The target, the bacterial nucleoside triphosphatase NudI: MRQRTIVCPIIQNNGAYLLCKMASDRGVFPGQWALSGGGMEPGETMEEALRREIREELGERLEITAVKPWAFRDDIRVKTYADGTTEQIYMIYLIFDCLSANRDVTFNEEFQDIAWVTRESLNTLDLNEATRLTFTQKGLL
The starting binder, a minibinder of 73 residues: QLPTPAFLASLSESDKEAYRQFAEVLDRAEAAEGDIALRFELRMQLRKILRTGFKNPEAKEYARSLFDDFKDR

Co-folded model of the target and the binder:
């Protein structure tokens, strides 16, 4: 079983959390809200991978002023490839508390929208399962 | 992975060229394992082709699924 390590930032600015709405042409759960994140590349440290993923998905202008490990979890995911073949992947999620100095997001094609939401507003969003579990574990849901 | 021969034959010449360029950059990105800077640059090139290179929506969607597979590996 192949293993992947995913770095996942919980980004806060002035009491609000950054959530990203999955693009409508994306996979099984289009239009659900999620945290950004992605796989570590060989040779990266965890913070290098996290900052690279933020730059790729959320743009160069979002200024991250703090990065702090918070939690981890694992899961087994079934990946279905374009040719129809499947693979079980052992997923390791490394979750970080992050602070930003601004809200200047230029999101990429992974998303169709973003929102800065207070804790109070989190339960009004259709969060994907992984994101809901993360905020529940953090005591915010 | 390449689409079926019938699907490829159905594409406009501009979409065929976009797919060829996309496939070439994808092969280079897969071959650049361990070179973080080069892989980042090649991923940005792939995103540019996806954003502007395809007129046929089905061709674009298929190329995107190949990009997703690459990112998931």
């Amino acid at each position: 079983m192949r293993q992947r390590t995913i770095v996942c930032p919980i980004i806060q600015n002035n009491g609000a959390y950054l959530l990203c709405k999955m693009a409508s042409d994306r996979g099984v759960f289009p239009g659900q809200w999620a945290l950004s994140g992605g796989g570590m590349e060989p040779g990266e440290t965890m913070e290098e991978a996290l900052r690279r993923e933020i730059r790729e998905e959320l743009g160069e202008r979002l200024e991250i002023t703090a990065v702090k490990p918070w939690a981890f979890r694992d899961d087994i995911r079934v990946k279905t490839y374009a040719d129809g073949t499947t693979e079980q992947i052992y997923m390791i999620y490394l979750i970080f508390d992050c602070l930003s100095a601004n809200r200047d997001v230029t999101f990429n094609e992974e998303f169709q929208d973003i929102a800065w939401v207070t804790r109070e507003s989190l339960n009004t969003l259709d969060l994907n399962e992984a994101t809901r579990l993360t905020f529940t574990q953090k005591g915010l849901l | 992975q390449l689409p079926t021969p019938a699907f490829l034959a159905s594409l406009s010449e501009s979409d065929k060229e976009a797919y060829r360029q996309f496939a070439e950059v994808l092969d280079r990105a897969e071959a650049a394992e361990g070179d973080i800077a080069l892989r980042f640059e090649l991923r940005m090139q792939l995103r540019k082709i996806l954003r502007t290179g395809f007129k046929n929506p089905e061709a674009k969607e298929y190329a995107r699924s190949l990009f997703d597979d690459f990112k998931d590996r």

NudI belongs to the Nudix family of hydrolases. The part of its surface that matters here is crowded with charge. Arg2, Arg4, Arg26, Arg52, Arg55 and Lys79 supply positive charge, while Asp25, Glu41, Glu44, Glu56, Glu109 and Glu110 supply negative charge. Among them lie a few less polar spots, such as Pro42, Tyr81 and Ala82. A side chain arriving here will often meet a partner and a rival within a short distance.

The structures and the binding effects described below were all calculated; none was measured. The starting binder had no confidently predicted placement on NudI, so its contacts could not be described. It served as the first reference, and each round tested one or more replacements on the reference of the moment.

The first round made the replacement Arg73Val, in the tail after the binder's fourth helix. It exchanged a long, positively charged side chain for a short, greasy one. The variant came out behind in the prediction, and the reference stayed. Neither version had a trustworthy placement, so no contact can explain the result.

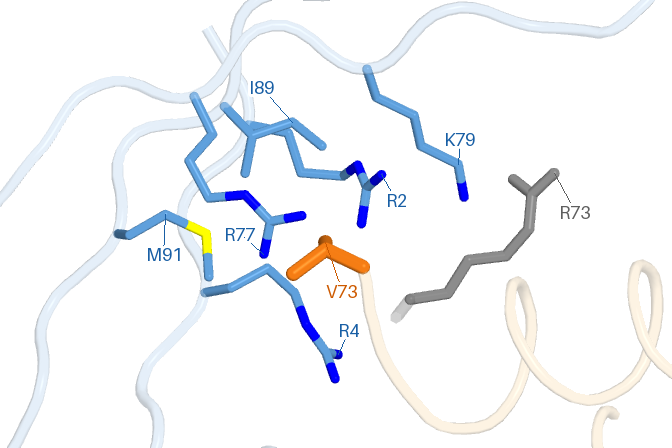
Arg73Val, old side chain gray, new one orange and target residues blue, including Arg2, Arg4 and Lys79, with the old binder laid onto the new pose. The close-ups each come from a single predicted structure, whose polar contacts are dashed; only those that persist from model to model count as bonds in the text.

The second round combined Arg43Ala + Arg47Glu, both in the binder's third helix. One positive charge was removed and the other reversed. The pair was predicted to bind more weakly than the reference, which was kept. Placement was again uncertain, and the two effects cannot be separated.

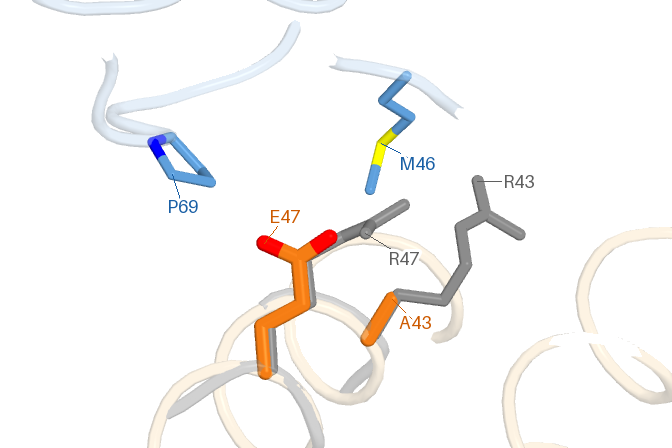
Arg47Glu and Arg43Ala beside target residues Met46 and Pro69, with the old binder laid onto the new pose.

Next came Asp72Tyr, near the end of the fourth helix, where an acid gave way to a large aromatic ring. This variant also fell behind the reference in the prediction and was set aside. With no reliable placement before or after, the contacts offer no reason.

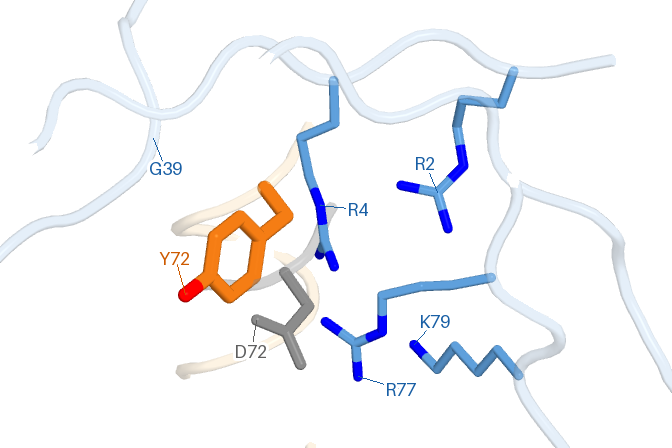
Asp72Tyr near target residues Arg2, Arg4 and Lys79.

The fourth round joined Phe40Tyr + Arg43Lys in the third helix. The first added a hydroxyl to an aromatic ring; the second kept the positive charge on a different side chain. The prediction put this variant far ahead, and it became the reference. It also had a confident placement. Tyr40 lay against the target's Arg52, Arg55 and Glu56 and hydrogen-bonded to Arg55, while Lys43 formed salt bridges with Glu41 and Glu56, despite having Arg52 close by. The tyrosine hydroxyl probably helped by offering a polar partner to Arg55, but the two replacements were never tested apart.

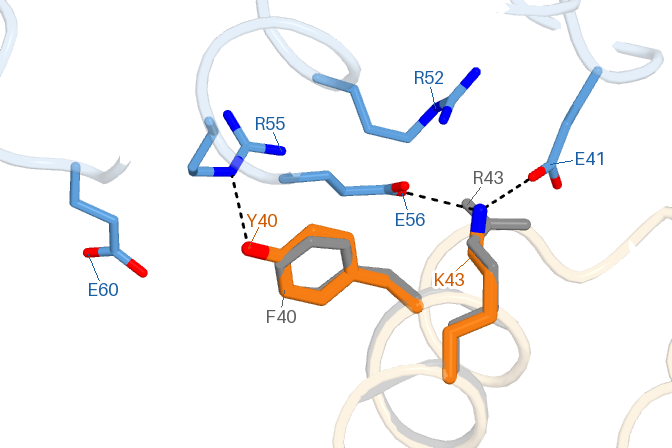
Phe40Tyr and Arg43Lys with target residues Glu41, Arg52, Arg55 and Glu56.

With contacts now visible, the fifth round tried Gln1Ile + Asp69Val. Gln1, at the start of the chain, made only slight contact with the target's Ala82. Asp69, in the fourth helix, did more: a salt bridge with Lys79, contact with Tyr81, and a hydrogen bond from its side chain to the backbone of Ala82. The variant was predicted to bind far more weakly, and its confident placement was gone. The reference stayed. Valine cannot pair with a lysine's charge, which may be much of the story, though Gln1Ile changed at the same time.

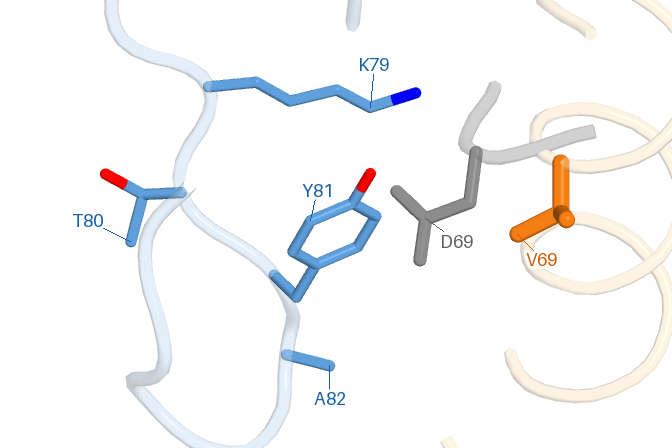
Asp69Val with target residues Lys79, Thr80, Tyr81 and Ala82.

Round six paired Ile36Thr + Asp72Trp. Ile36, at the start of the third helix, rested on the target's Gly43 and Glu44. Asp72 bridged to Arg4 and Lys79, and its backbone hydrogen-bonded to Arg2. The result was a large predicted loss, again without a confident placement, so the reference held. Tryptophan has no charge to offer Arg4 or Lys79, a likely contributor, but the share owed to threonine is unknown.

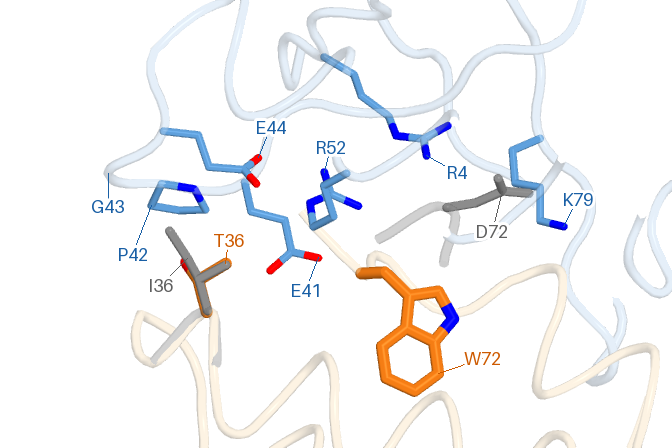
Asp72Trp and Ile36Thr near target residues Arg4, Glu44 and Lys79, with the variant laid onto the earlier design's pose.

Round seven took position 36 alone, with Ile36Val. The isoleucine still rested on Gly43 and Glu44. In the prediction the variant came out level with the reference, which was not replaced. Val36 kept its contact with Glu44 but lost the one with Gly43. Both side chains are branched and greasy and differ little in size, which fits so small an effect.

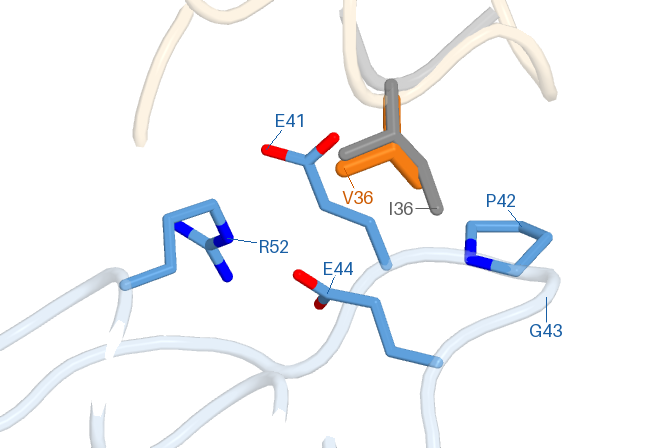
Ile36Val with target residues Glu41, Pro42, Gly43 and Glu44.

The eighth round brought Lys43Tyr + Asp72Gln. Lys43 held its salt bridges with Glu41 and Glu56, and Asp72 held those with Arg4 and Lys79. The double variant came out far behind in the prediction, with no confident placement, and the reference remained. Each replacement removed a charge that had opposite partners on the target, so losing those pairs is a reasonable suspect; which loss mattered more cannot be told.

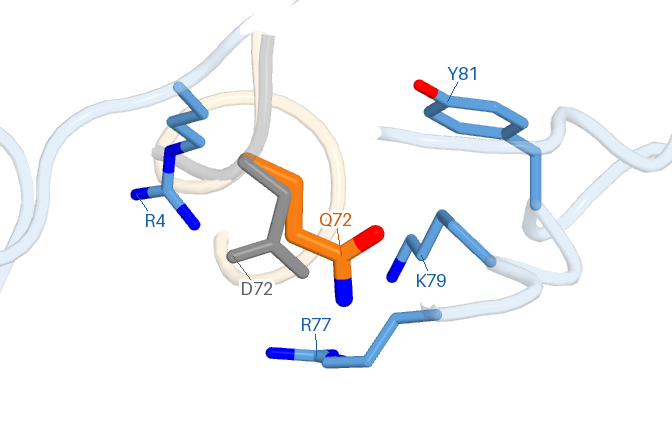
Asp72Gln near target residues Arg4, Lys79 and Tyr81, with the variant laid onto the earlier design's pose.

Round nine made one replacement, Asp68Asn, in the fourth helix. Asp68 had a salt bridge with Arg26 but also sat close to Glu110, a like charge. The variant was predicted to bind far more tightly and became the reference. Asn68 hydrogen-bonded to Asp25 and still lay against Arg26. Nearby, the binder's Arg64 now touched Asp25 and its Phe67 touched Glu109, while Asp72 no longer bridged to Arg4. Relief from the repulsion by Glu110 probably outweighed the lost salt bridge.

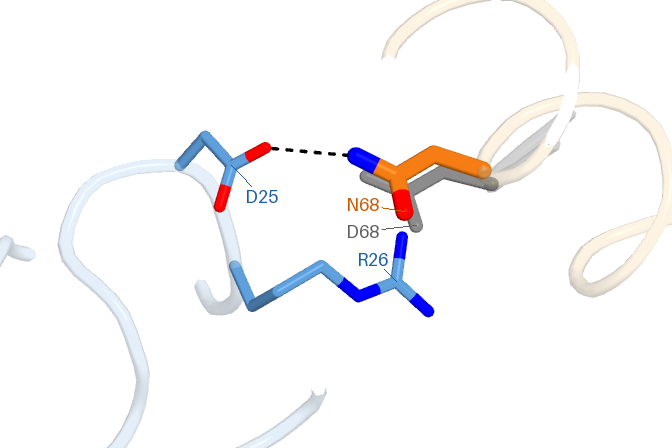
Asp68Asn with target residues Asp25 and Arg26.

In round ten the replacement was Arg47Tyr, in the third helix. Arg47 formed salt bridges with Glu56 and Glu109. The variant came out behind, and the reference was kept. Tyr47 was hardly idle: it lay against Glu56, Asn108, Glu109 and Glu110 and hydrogen-bonded to Asn108 and Glu110. However, Arg64 lost its contacts with Asp25 and Glu109. The likely lesson is that a neutral ring, even a well-occupied one, did not make up for a positive charge among acids.

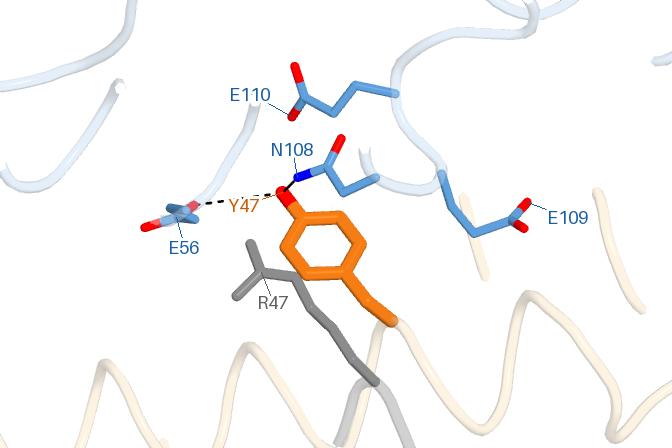
Arg47Tyr with target residues Glu56, Asn108, Glu109 and Glu110.

Round eleven turned to the fourth helix with Lys71Phe. Lys71 bridged to Glu109 and Glu110, its backbone hydrogen-bonded to Arg4, and it tolerated Arg26 nearby. The prediction placed the variant far behind, with its confident placement lost, and the reference stayed. Phenylalanine brings bulk but no charge, so the two glutamates probably lost their partner.

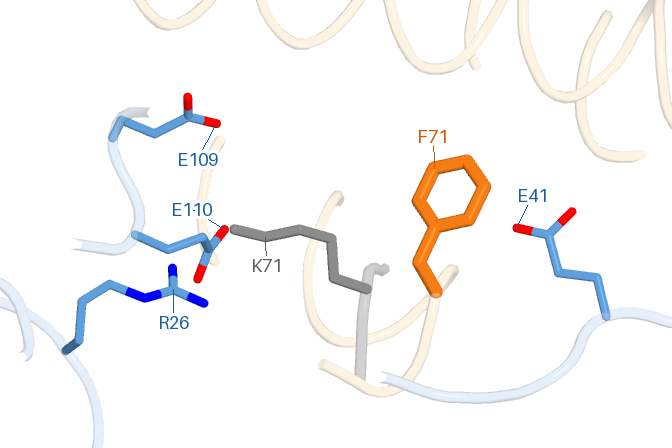
Lys71Phe with target residues Arg26, Glu41, Glu109 and Glu110.

The twelfth round tested the same lysine, with the same contacts, as Lys71Ala. Here the side chain was cut short instead of being made aromatic. The variant was again predicted to bind far more weakly, without a confident placement, and the reference was unchanged. Alanine and phenylalanine differ greatly in size but share the lack of charge, which points to charge as the feature that counted.

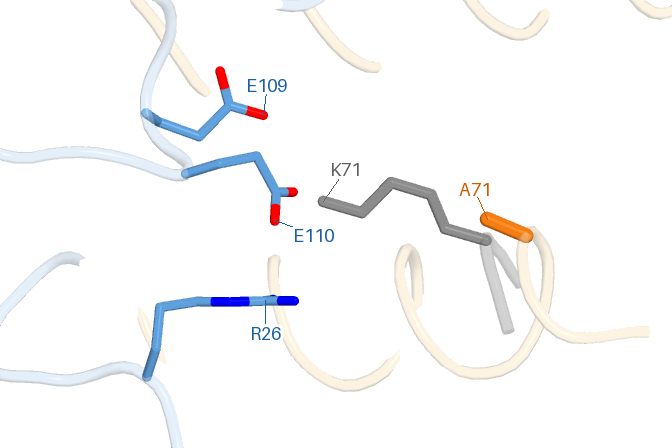
Lys71Ala with target residues Arg26, Glu109 and Glu110.

Round thirteen made the replacement Arg64Tyr. Arg64, also in the fourth helix, formed a salt bridge with Asp25, and its side chain hydrogen-bonded to the backbone of Glu109. The variant was predicted to bind more weakly, so the reference stood. Tyr64 still lay against Glu109 but no longer reached Asp25, and neighboring Asn68 lost its hydrogen bond to Asp25 as well. A neutral tyrosine cannot replace the salt bridge, which probably explains part of the drop.

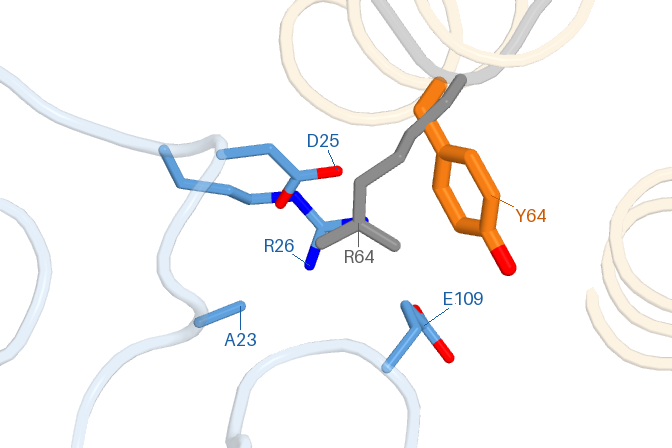
Arg64Tyr with target residues Ala23, Asp25, Arg26 and Glu109.

Round fourteen made three replacements together: Arg47Pro + Arg64Trp + Asp72Asn. The two arginines had the contacts just described, and Asp72 now bridged to Arg26 and Lys79. The triple variant came out far behind, and the reference was retained. The binder was predicted to sit differently on NudI, with Pro47 on Glu109, Trp64 on Ala23, Ser24 and Asp25, and Asn72 on Ile6 and Met91. Three charged side chains had gone at once, a plausible cause, but none can be singled out.

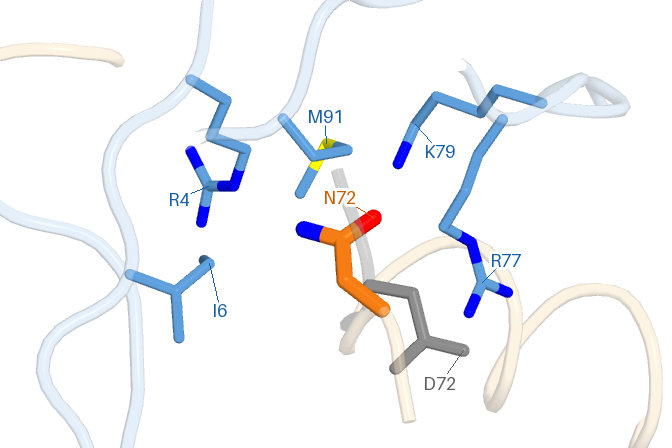
Asp72Asn near target residues Arg4, Ile6, Lys79 and Met91, with the old binder laid onto the new pose.

In round fifteen, Ile36Val returned in company: Ile36Val + Leu46Ile. Ile36 lay against Glu44, and Leu46, in the same helix, had no lasting contact with the target. The pair came out ahead in the prediction and became the reference. Val36 kept the contact with Glu44, and Ile46 still made none. Elsewhere, the binder's Leu2 settled against Ala82 and Asp83, while Phe67 left Glu109. These shifts do not clearly explain the gain, and the pair was not split on this background.

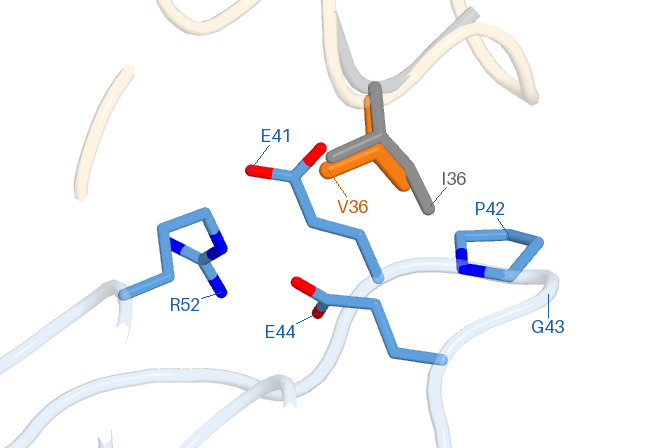
Ile36Val with target residues Glu41, Pro42, Gly43 and Glu44.

Round sixteen combined Glu33Gln + Asp72Ser. Glu33, in the loop before the third helix, only grazed Pro42; Asp72 bridged to Arg26 and Lys79. The variant was predicted to bind more weakly, and the reference was kept. Ser72 stayed against Lys79, and its backbone hydrogen-bonded to Arg2, but both salt bridges were gone. Leu2, Tyr40 and Asn68 each lost a contact too. The missing acid at 72 is the likelier cause, given how little Glu33 touched.

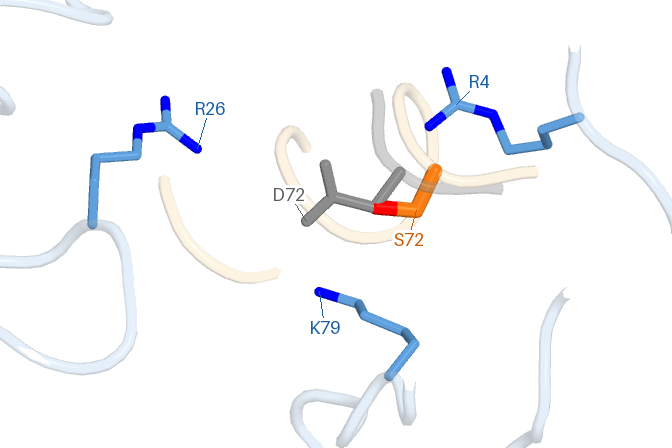
Asp72Ser with target residues Arg4, Arg26 and Lys79.

The seventeenth round joined Arg20Lys + Glu61Gly + Ser65Ala. Arg20, in the second helix, and Glu61, in the fourth, had no lasting contact with NudI, and Ser65 made only glancing contact with Ala82. The triple variant was predicted to bind more tightly and became the reference. The contacts at all three positions were as before, so they do not account for the gain, nor show which replacement produced it.

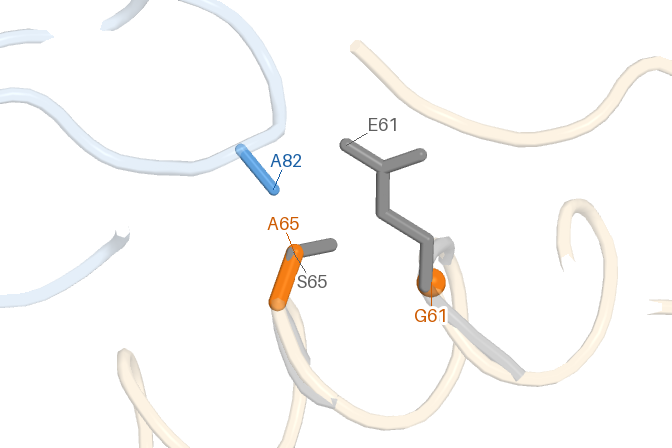
Ser65Ala and Glu61Gly near target residue Ala82.

Round eighteen made the replacement Gly34Ile, in the loop before the third helix, where the glycine only brushed Pro42. The variant came out behind, and the reference stayed. Ile34 did gain fuller contact with Pro42, so added contact was no guarantee of a better prediction. Perhaps the loop needed the flexibility of glycine, which a bulky, branched side chain restricts.

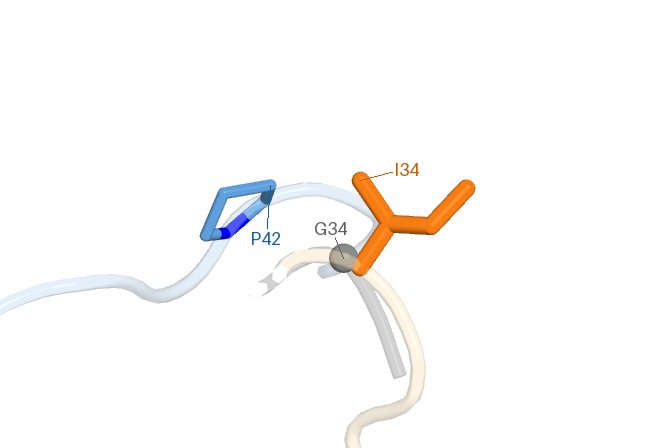
Gly34Ile with target residue Pro42.

Round nineteen paired Gln1Phe + Asn68Glu. Gln1 shared a backbone-to-backbone hydrogen bond with Ala82, and Asn68 hydrogen-bonded to Asp25 and lay against Arg26. The variant was predicted to bind more weakly, leaving the reference in place. Phe1 kept its backbone bond. Glu68 gained a salt bridge with Arg26 but came close to Glu109 and Glu110. That repulsion is a probable cost, in line with Asp68Asn, though Gln1Phe may have contributed.

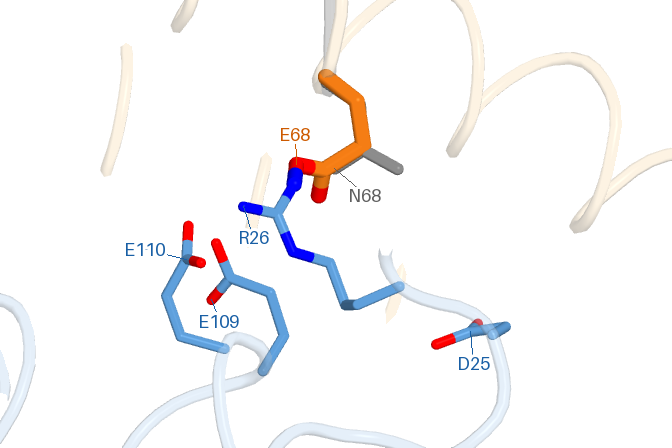
Asn68Glu with target residues Asp25, Arg26, Glu109 and Glu110.

The best design overall was therefore the reference set in round seventeen. It carries Arg20Lys, Ile36Val, Phe40Tyr, Arg43Lys, Leu46Ile, Glu61Gly, Ser65Ala and Asp68Asn, and it was predicted to bind far more tightly than the starting binder: QLPTPAFLASLSESDKEAYKQFAEVLDRAEAAEGDVALRYELKMQIRKILRTGFKNPEAKGYARALFNDFKDR

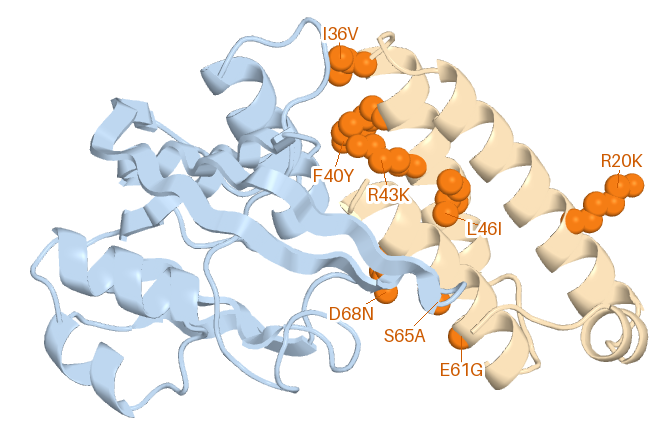
The whole final complex, with the target pale blue, the binder pale orange and the side chains that differ from the start shown as orange spheres.

What does this target want from a binder? Above all, the predictions favor matching charge to charge along the third and fourth helices. The clearest case is position 71, where lysine faces Glu109 and Glu110: two very different neutral side chains, each tested alone, were both far worse. Arginine is favored at 47, near Glu56 and Glu109, and at 64, near Asp25; tyrosine alone fell short at each. Lysine at 43 suits Glu41 and Glu56, though it arrived together with Tyr40, whose ring and hydroxyl suit Arg52 and Arg55.

On the other side of the balance, the predictions favor aspartate at 69 and 72, close to Lys79. Every replacement tried there came out behind, but most had companions, and the one tested alone, Asp72Tyr, predated any confident placement. Position 68 differs. It lies near Arg26 but also near acids, and neutral, polar asparagine did better than aspartate; glutamate also fell behind, though in a pair.

Smaller points carry less weight. A modest greasy side chain serves at 36, where valine and isoleucine were about equal, and glycine is preferred at 34. The things to avoid are neutral side chains where a salt bridge is available, an acid at 68, and bulk added merely to gain contact. Some gains came from positions that hardly touch NudI, and those remain unexplained. Whether any of these designs really binds is still unknown.